Student: What surface of the target does the binder cover?

Tutor: A mostly helical, largely nonpolar face, with some charged side chains around it. The target is an insertion element IS402-like domain-containing protein from Corynebacterium glutamicum, possibly just one domain of it.

Student: Here is the target sequence: MLALPSSIIDPLWCQFAALIPPVTDTHPLRCHRPRIPDRIIFDKLIQVLVLGASYAKIADTTCSATTLRTRRDEWITAGIFEQLEQICLEFYDRIVGLDL

And here is the starting design, a 94-residue minibinder: NDPIITLFALLGIVGFMRLADIIDRVRDGEDPEELEREFEYIRKRERRIMRRLLELSSDPELRELYEYYEELMEEAEEEFERAIRKSRKKKKKQ

The predicted pose of the binder on its target:
Amino acid sequence: MLALPSSIIDPLWCQFAALIPPVTDTHPLRCHRPRIPDRIIFDKLIQVLVLGASYAKIADTTCSATTLRTRRDEWITAGIFEQLEQICLEFYDRIVGLDL
Amino acid sequence: NDPIITLFALLGIVGFMRLADIIDRVRDGEDPEELEREFEYIRKRERRIMRRLLELSSDPELRELYEYYEELMEEAEEEFERAIRKSRKKKKKQ
């Protein structure tokens, strides 16, 4: 059992995807190479971040390790992980009663 | 679909993203002493939270996730140690 079940991954994706800003590609002449879908990036990052795989082991013909790191950095810059962390910590505090 | 399992997975993702960012910042040449303090703070807080969530649930699926989390944390610590060692070596040569 090396991957999370879809019953766990799909709700995680729904929470995460709601935070991703819409892609506005203002670069001219990028129409012949579409961005790798966010869901593919998310699934591979889950394998690295949660399942203990390296970027090099997870990379394949659909997504290179460089692409994974670049998209992660875009999401860090957009503040997505900070927003998600805050939501999660508020929920955690409600479960355990603000045990700071 | 268990809210505790969902929360565990989300906090795991966020925590390891922060640790990965610190490792990359060490590789980029930021101050290793400050980054070591940041890494240890995040690692300790993350582990306390994850252990607490594990205590609140008897679901065997959460126990499997916790075992993966522990393996991932050990791997992150090893990567951090390697990055710190390389960063300090570069500064001594310069």

How do we judge mutations to it?

Tutor: Each step mutates the running best and is compared with it, and only an improvement is carried forward. All structures and effects come from computation, with no experiment behind them.

Student: What happens with L7M + R48V?

Tutor: The design is less likely to bind, by the model. In the starting binder, Leu7 rests against the target's Cys88, Phe91 and Tyr92, while Arg48 only grazes its Asp99. Flexible methionine may fit that nonpolar patch less well, but the mutant has no reliable placement to inspect.

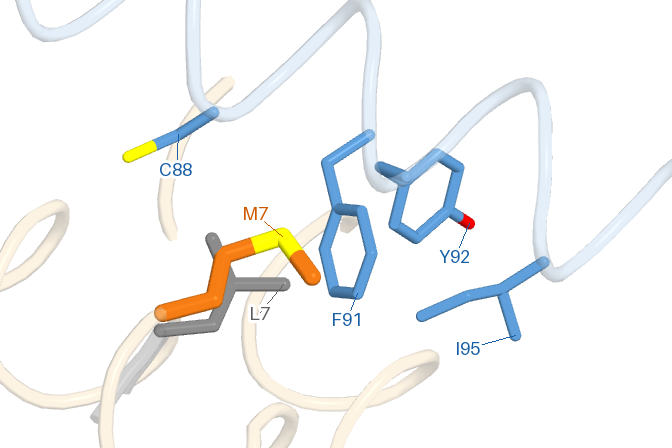
L7M beside the target's Cys88, Phe91 and Tyr92, with the old side chain gray, the new one orange and target residues blue, as in every close-up. Dashes in these pictures mark polar contacts in a single prediction; the text goes by what most predictions agree on, which may be fewer bonds.

Student: And L10F + R48N?

Tutor: The predicted effect is neutral. Phenylalanine keeps the leucine's contacts with the target's Leu12, Leu84 and Cys88 and also reaches Gln15, while the binder's Asn48 finds no lasting partner. There seems to be room for a ring, but the pair brings no net benefit.

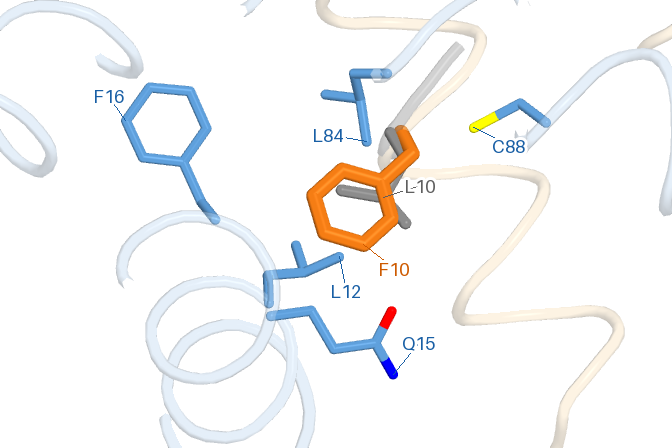
L10F among the target's Leu12, Gln15, Leu84 and Cys88.

Student: What about M17T + R18W?

Tutor: This pair is predicted to stabilize the complex and becomes the running best. Threonine keeps methionine's contacts with the target's Ile76 and Phe81, exchanging Leu49 for Arg72. Tryptophan replaces arginine's salt bridge to the target's Glu85 with a hydrogen bond and lies against Ile76, Phe81 and Glu82. Its broad ring plausibly buries more surface, though either mutation could be responsible.

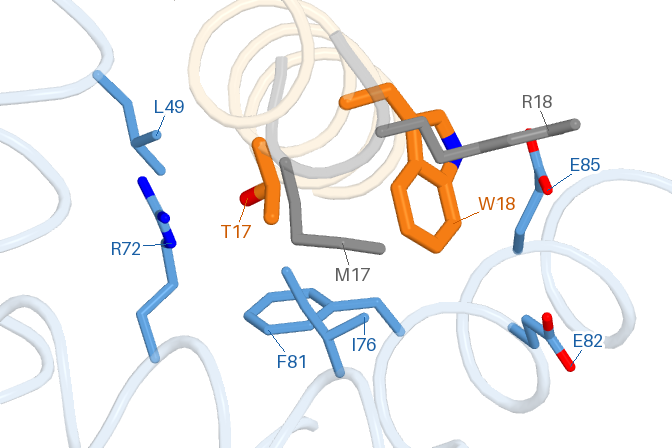
M17T + R18W with the target's Arg72, Ile76, Phe81, Glu82 and Glu85.

Student: How does N1Q + R52V fare?

Tutor: Binding is about as likely as before, by the model. The binder's first residue still only brushes the target around Ser7 and Pro11. Valine leans on the target's Tyr92 as arginine does, suggesting that this contact needs no charge.

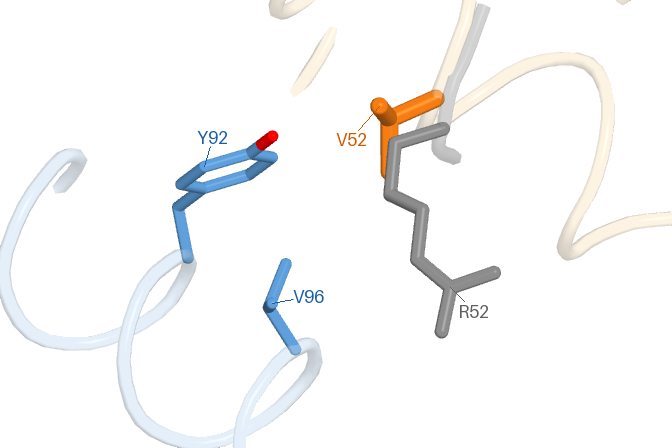
R52V near the target's Tyr92 and Val96.

Student: What does L11K + D21V do?

Tutor: Predicted stability is essentially unchanged. Lysine preserves leucine's packing on the target's Cys88 and Leu89 and adds a salt bridge to Glu85. Valine removes the binder's negative charge near the target's Asp73 but loosens contact with Ile76. The binder's Leu10 also leaves the target's Cys88, so gains and losses may cancel.

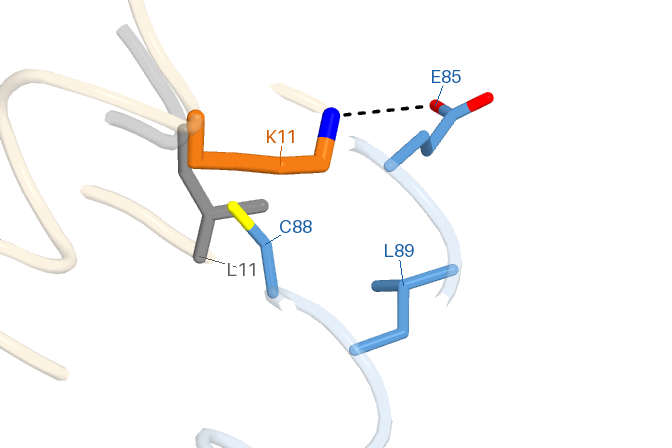
L11K beside the target's Glu85, Cys88 and Leu89.

Student: And L53F + L72I?

Tutor: This too has a neutral predicted effect. Phenylalanine takes over leucine's contact with the target's Tyr92, and isoleucine keeps the contact with its Val50 while adding Leu49. Both sites stay nonpolar, which may explain the tolerance.

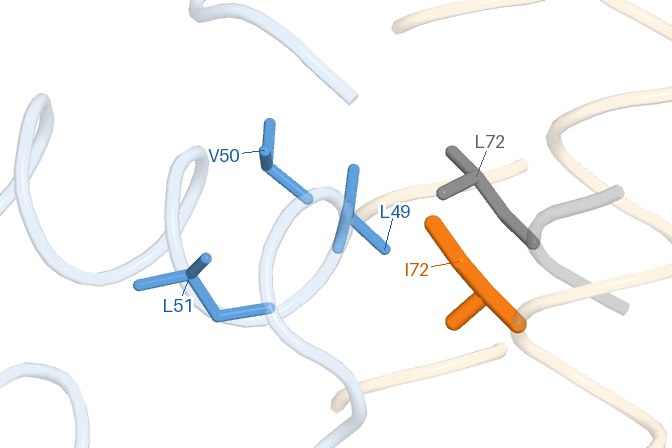
L72I near the target's Leu49, Val50 and Leu51.

Student: What comes of T17S + L72M?

Tutor: The design is far less likely to bind, by the model, and its position on the target becomes uncertain. Serine lacks the methyl group of the binder's Thr17, which sits against the target's Arg72, Ile76 and Phe81. Methionine replaces a branched side chain on the target's Val50. Either could loosen the packing.

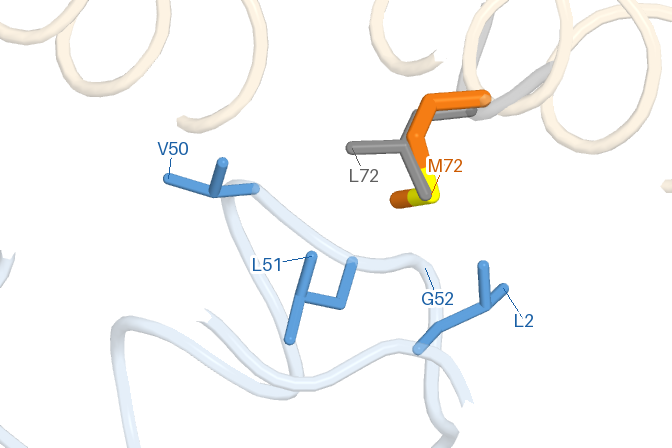
L72M near the target's Leu2, Val50, Leu51 and Gly52.

Student: How about L7E + D24A?

Tutor: Together they are predicted to destabilize the complex. Glutamate brings a charge against the target's Cys88 and Phe91 and loses leucine's contact with Tyr92. Alanine gives up aspartate's salt bridges to the target's Arg69 and Arg72. Both look costly, and their shares can't be separated.

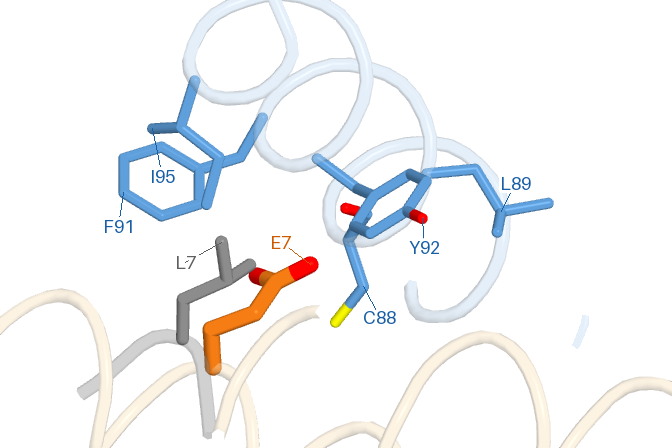
L7E beside the target's Cys88, Phe91 and Tyr92.

Student: What about I4L + E79A?

Tutor: The model finds no real change in the likelihood of binding. Leucine settles against the target's Ile95, which isoleucine only skims, but the binder's Leu11 loses the target's Leu89. Binder position 79 has no persistent contact either way.

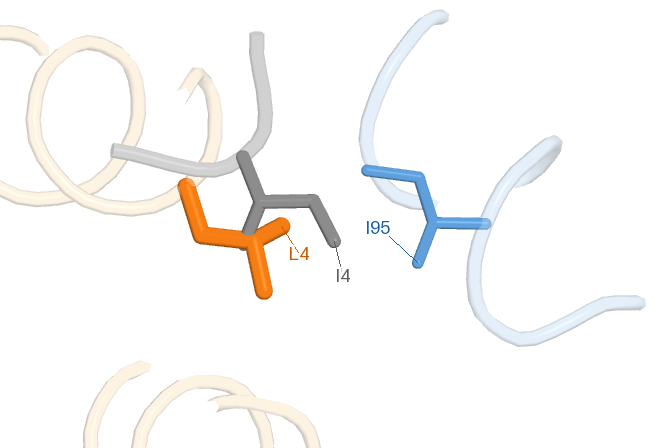
I4L next to the target's Ile95.

Student: And L11E + E71R?

Tutor: The predicted effect is strongly negative, with no dependable bound arrangement. The binder's Leu11 packs on the target's Cys88 and Leu89, close to Glu85. Lysine there pairs with that glutamate, so an acid may be repelled by it. The binder's Glu71 has no stable target contact to lose, though its charge reversal could still matter.

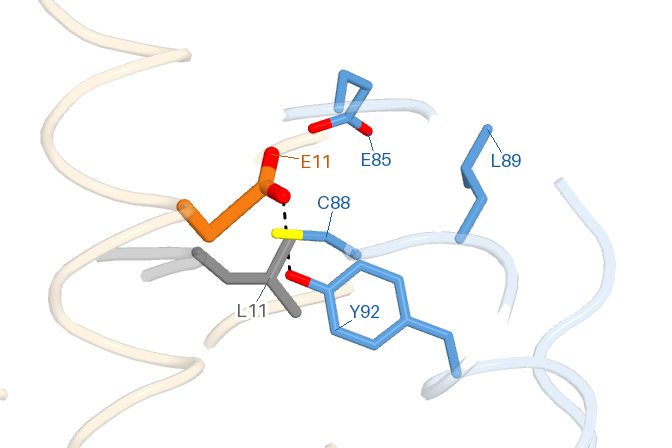
L11E near the target's Glu85, Cys88 and Leu89.

Student: What follows from L7P + D24E?

Tutor: Binding becomes less likely, by the model. Proline stays against the target's Cys88 and Phe91 but loses Tyr92, and it may strain the binder's first helix. Glutamate retains aspartate's salt bridge to the target's Arg72 but not the one to Arg69.

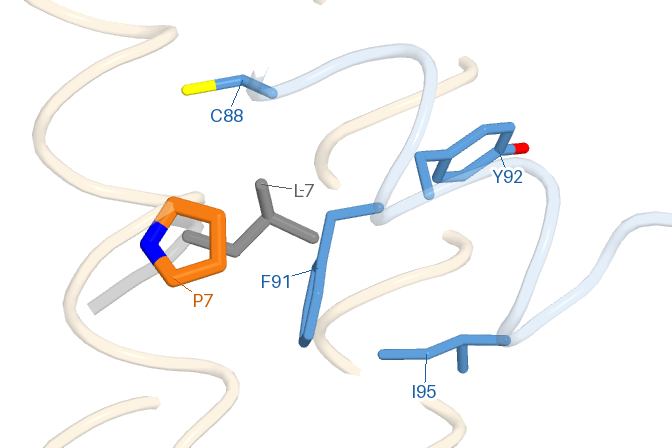
L7P beside the target's Cys88, Phe91 and Tyr92.

Student: How does L7Y + I49S turn out?

Tutor: It is predicted to destabilize the complex severely, leaving no trustworthy pose. The binder's Leu7 and Ile49 both pack on the target's Tyr92. A bulky tyrosine may crowd that site, while a small, polar serine probably covers it poorly.

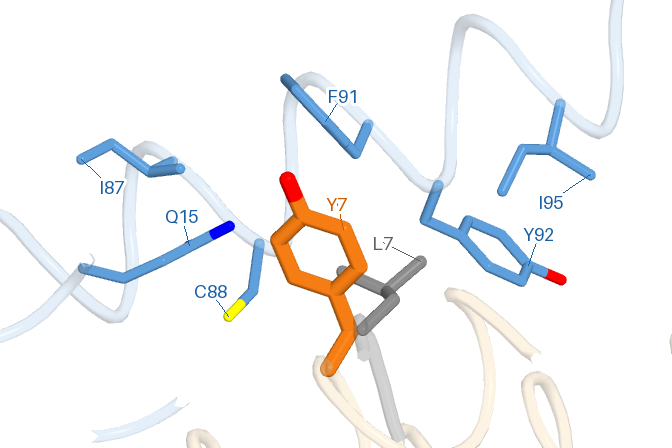
L7Y near the target's Cys88, Phe91, Tyr92 and Ile95.

Student: And W18R + R52W?

Tutor: By the model, binding is much less likely, and the binder can't be placed with confidence. Arginine removes the ring lying on the target's Ile76, Phe81 and Glu82, while the new tryptophan may be too bulky beside its Tyr92. The starting binder does have a modelled pose with Arg18, so that reversal may not be the whole explanation.

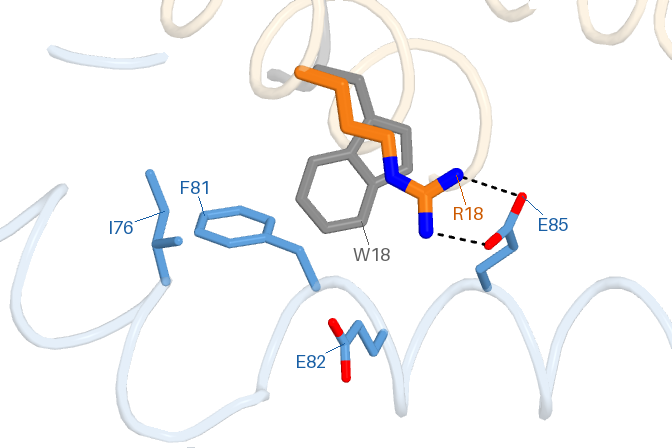
W18R with the target's Ile76, Phe81, Glu82 and Glu85.

Student: What does I13F + F16M do?

Tutor: The predicted effect is positive, making this the running best. Isoleucine touches the target's Phe42 and Ile46, whereas phenylalanine also reaches its Phe16, Leu45, Leu49 and Phe81. The binder's Met16 keeps the old contact with the target's Leu49 and adds Val50. Better filling of a hydrophobic pocket is a likely reason, although neither mutation is tested alone.

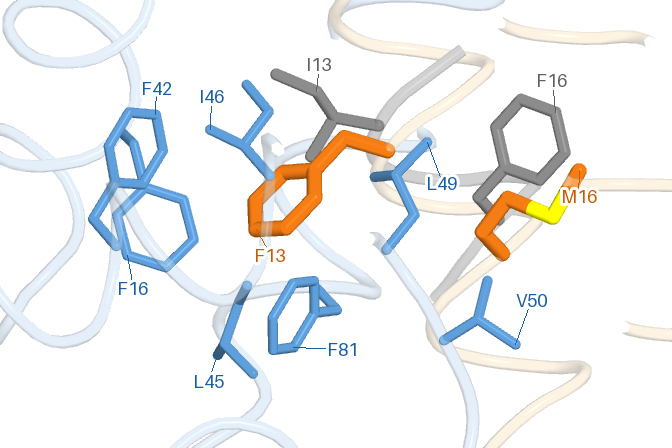
I13F + F16M among the target's Phe16, Phe42, Leu45, Ile46, Leu49, Val50 and Phe81.

Student: What about W18E + Y68F?

Tutor: A less stable complex is predicted. Glutamate forfeits tryptophan's packing and hydrogen bond, and puts a negative charge near the target's Glu85. Phenylalanine keeps tyrosine's contact with the target's Leu2 and adds Leu49, so binder position 18 is the likelier source of the loss.

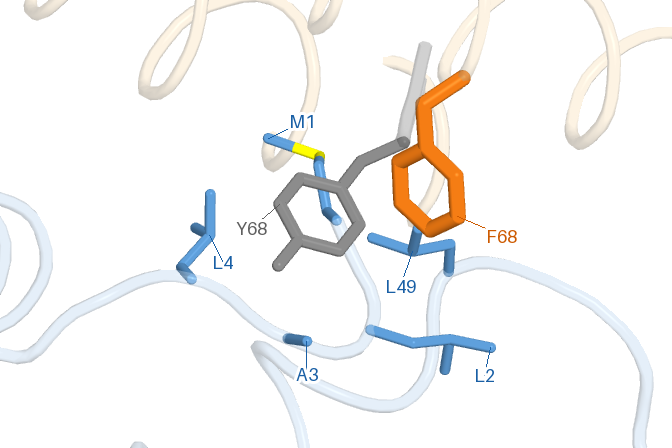
Y68F near the target's Leu2, Leu4 and Leu49.

Student: And L11P + L65V?

Tutor: The predicted effect is sharply negative, and no convincing pose emerges. Proline replaces the leucine on the target's Cys88 and Leu89 and, lacking a backbone amide hydrogen, may disrupt the binder's first helix. The binder's Leu65 hardly meets the target's Leu4, though valine could affect the binder's own fold.

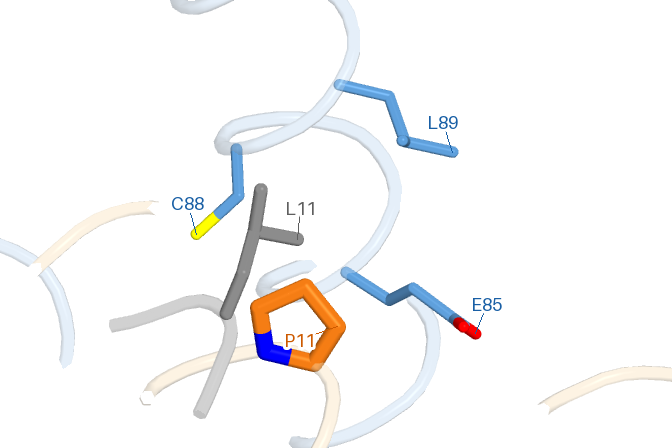
L11P beside the target's Glu85, Cys88 and Leu89.

Student: How does D28Y + A76Q fare?

Tutor: The design is far more likely to bind, by the model, and becomes the running best. Yet neither new side chain holds a contact with the target. Aspartate's salt bridge to the target's Arg69 goes, as does alanine's light touch on its Val50 and Leu51. Elsewhere the binder's Phe13 gains the target's Val50, and its Tyr68 gains Leu51. These shifts don't readily explain so large a gain.

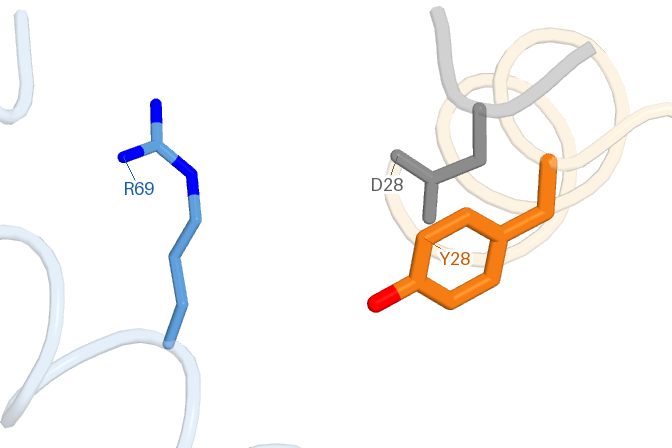
D28Y near the target's Arg69.

Student: What happens with A20Q + L56K?

Tutor: Strong destabilization of the complex is predicted. Alanine sits lightly by the target's Leu49 and Arg72, while glutamine reaches Tyr55. Lysine turns leucine's contact with the target's Asp99 into a salt bridge and packs on Ile95 and Val96. The new contacts look favorable, so they leave the loss unexplained.

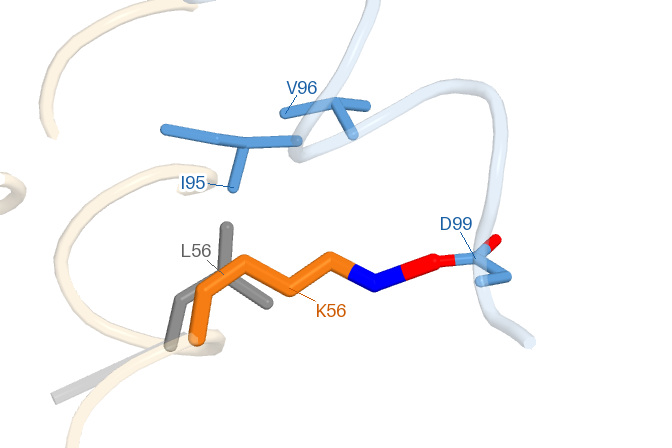
L56K with the target's Ile95, Val96 and Asp99.

Student: And A20Q + L72V?

Tutor: Here too the predicted effect is strongly negative. Glutamine only skims the target's Leu49, Tyr55 and Arg72. Valine keeps leucine's contact with the target's Val50 but loses Leu49 and Gly52. With A20Q common to both large drops, I suspect that binder position 20 needs a small side chain, though no step isolates it.

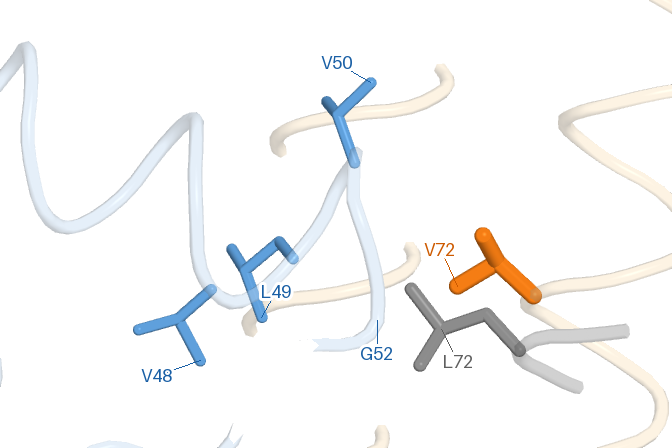
L72V near the target's Leu49, Val50 and Gly52.

Student: Which design is best overall?

Tutor: The one carrying M17T + R18W, I13F + F16M and D28Y + A76Q. It has a confidently modelled interface and is predicted to be far more likely to bind than the start.

Its sequence is: NDPIITLFALLGFVGMTWLADIIDRVRYGEDPEELEREFEYIRKRERRIMRRLLELSSDPELRELYEYYEELMEEQEEEFERAIRKSRKKKKKQ

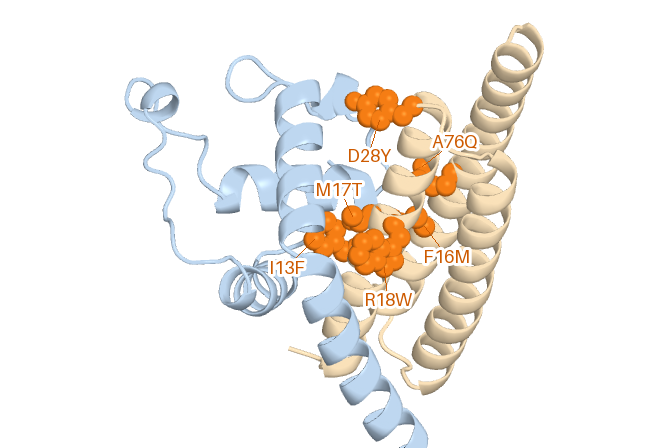
The whole final complex, with the target pale blue, the binder pale orange and side chains that differ from the start as orange spheres.

Student: So what does this target want from a binder?

Tutor: The predictions favor a largely hydrophobic first helix. On the binder, that means leucines at 7 and 11 over the target's Cys88, leucine or phenylalanine at 10, and phenylalanine at 13 in the pocket around the target's Phe42 and Ile46. Alongside go Met16, Thr17 and a broad Trp18 that hydrogen-bonds to the target's Glu85. The binder's Asp24 and Arg45 supply salt bridges to the target's Arg72 and Glu85. From the other helices, the binder's Ile49 and Leu53 cover the target's Tyr92, and leucine or isoleucine at 72 covers its Val50. Tyr28 and Gln76 are favored together in the binder, for unclear reasons.

The predictions argue against replacing the binder's Leu7, putting acids at 11 or 18, placing proline in the first helix, or enlarging Ala20 to glutamine. Because the mutations come in pairs, each of these preferences remains an inference.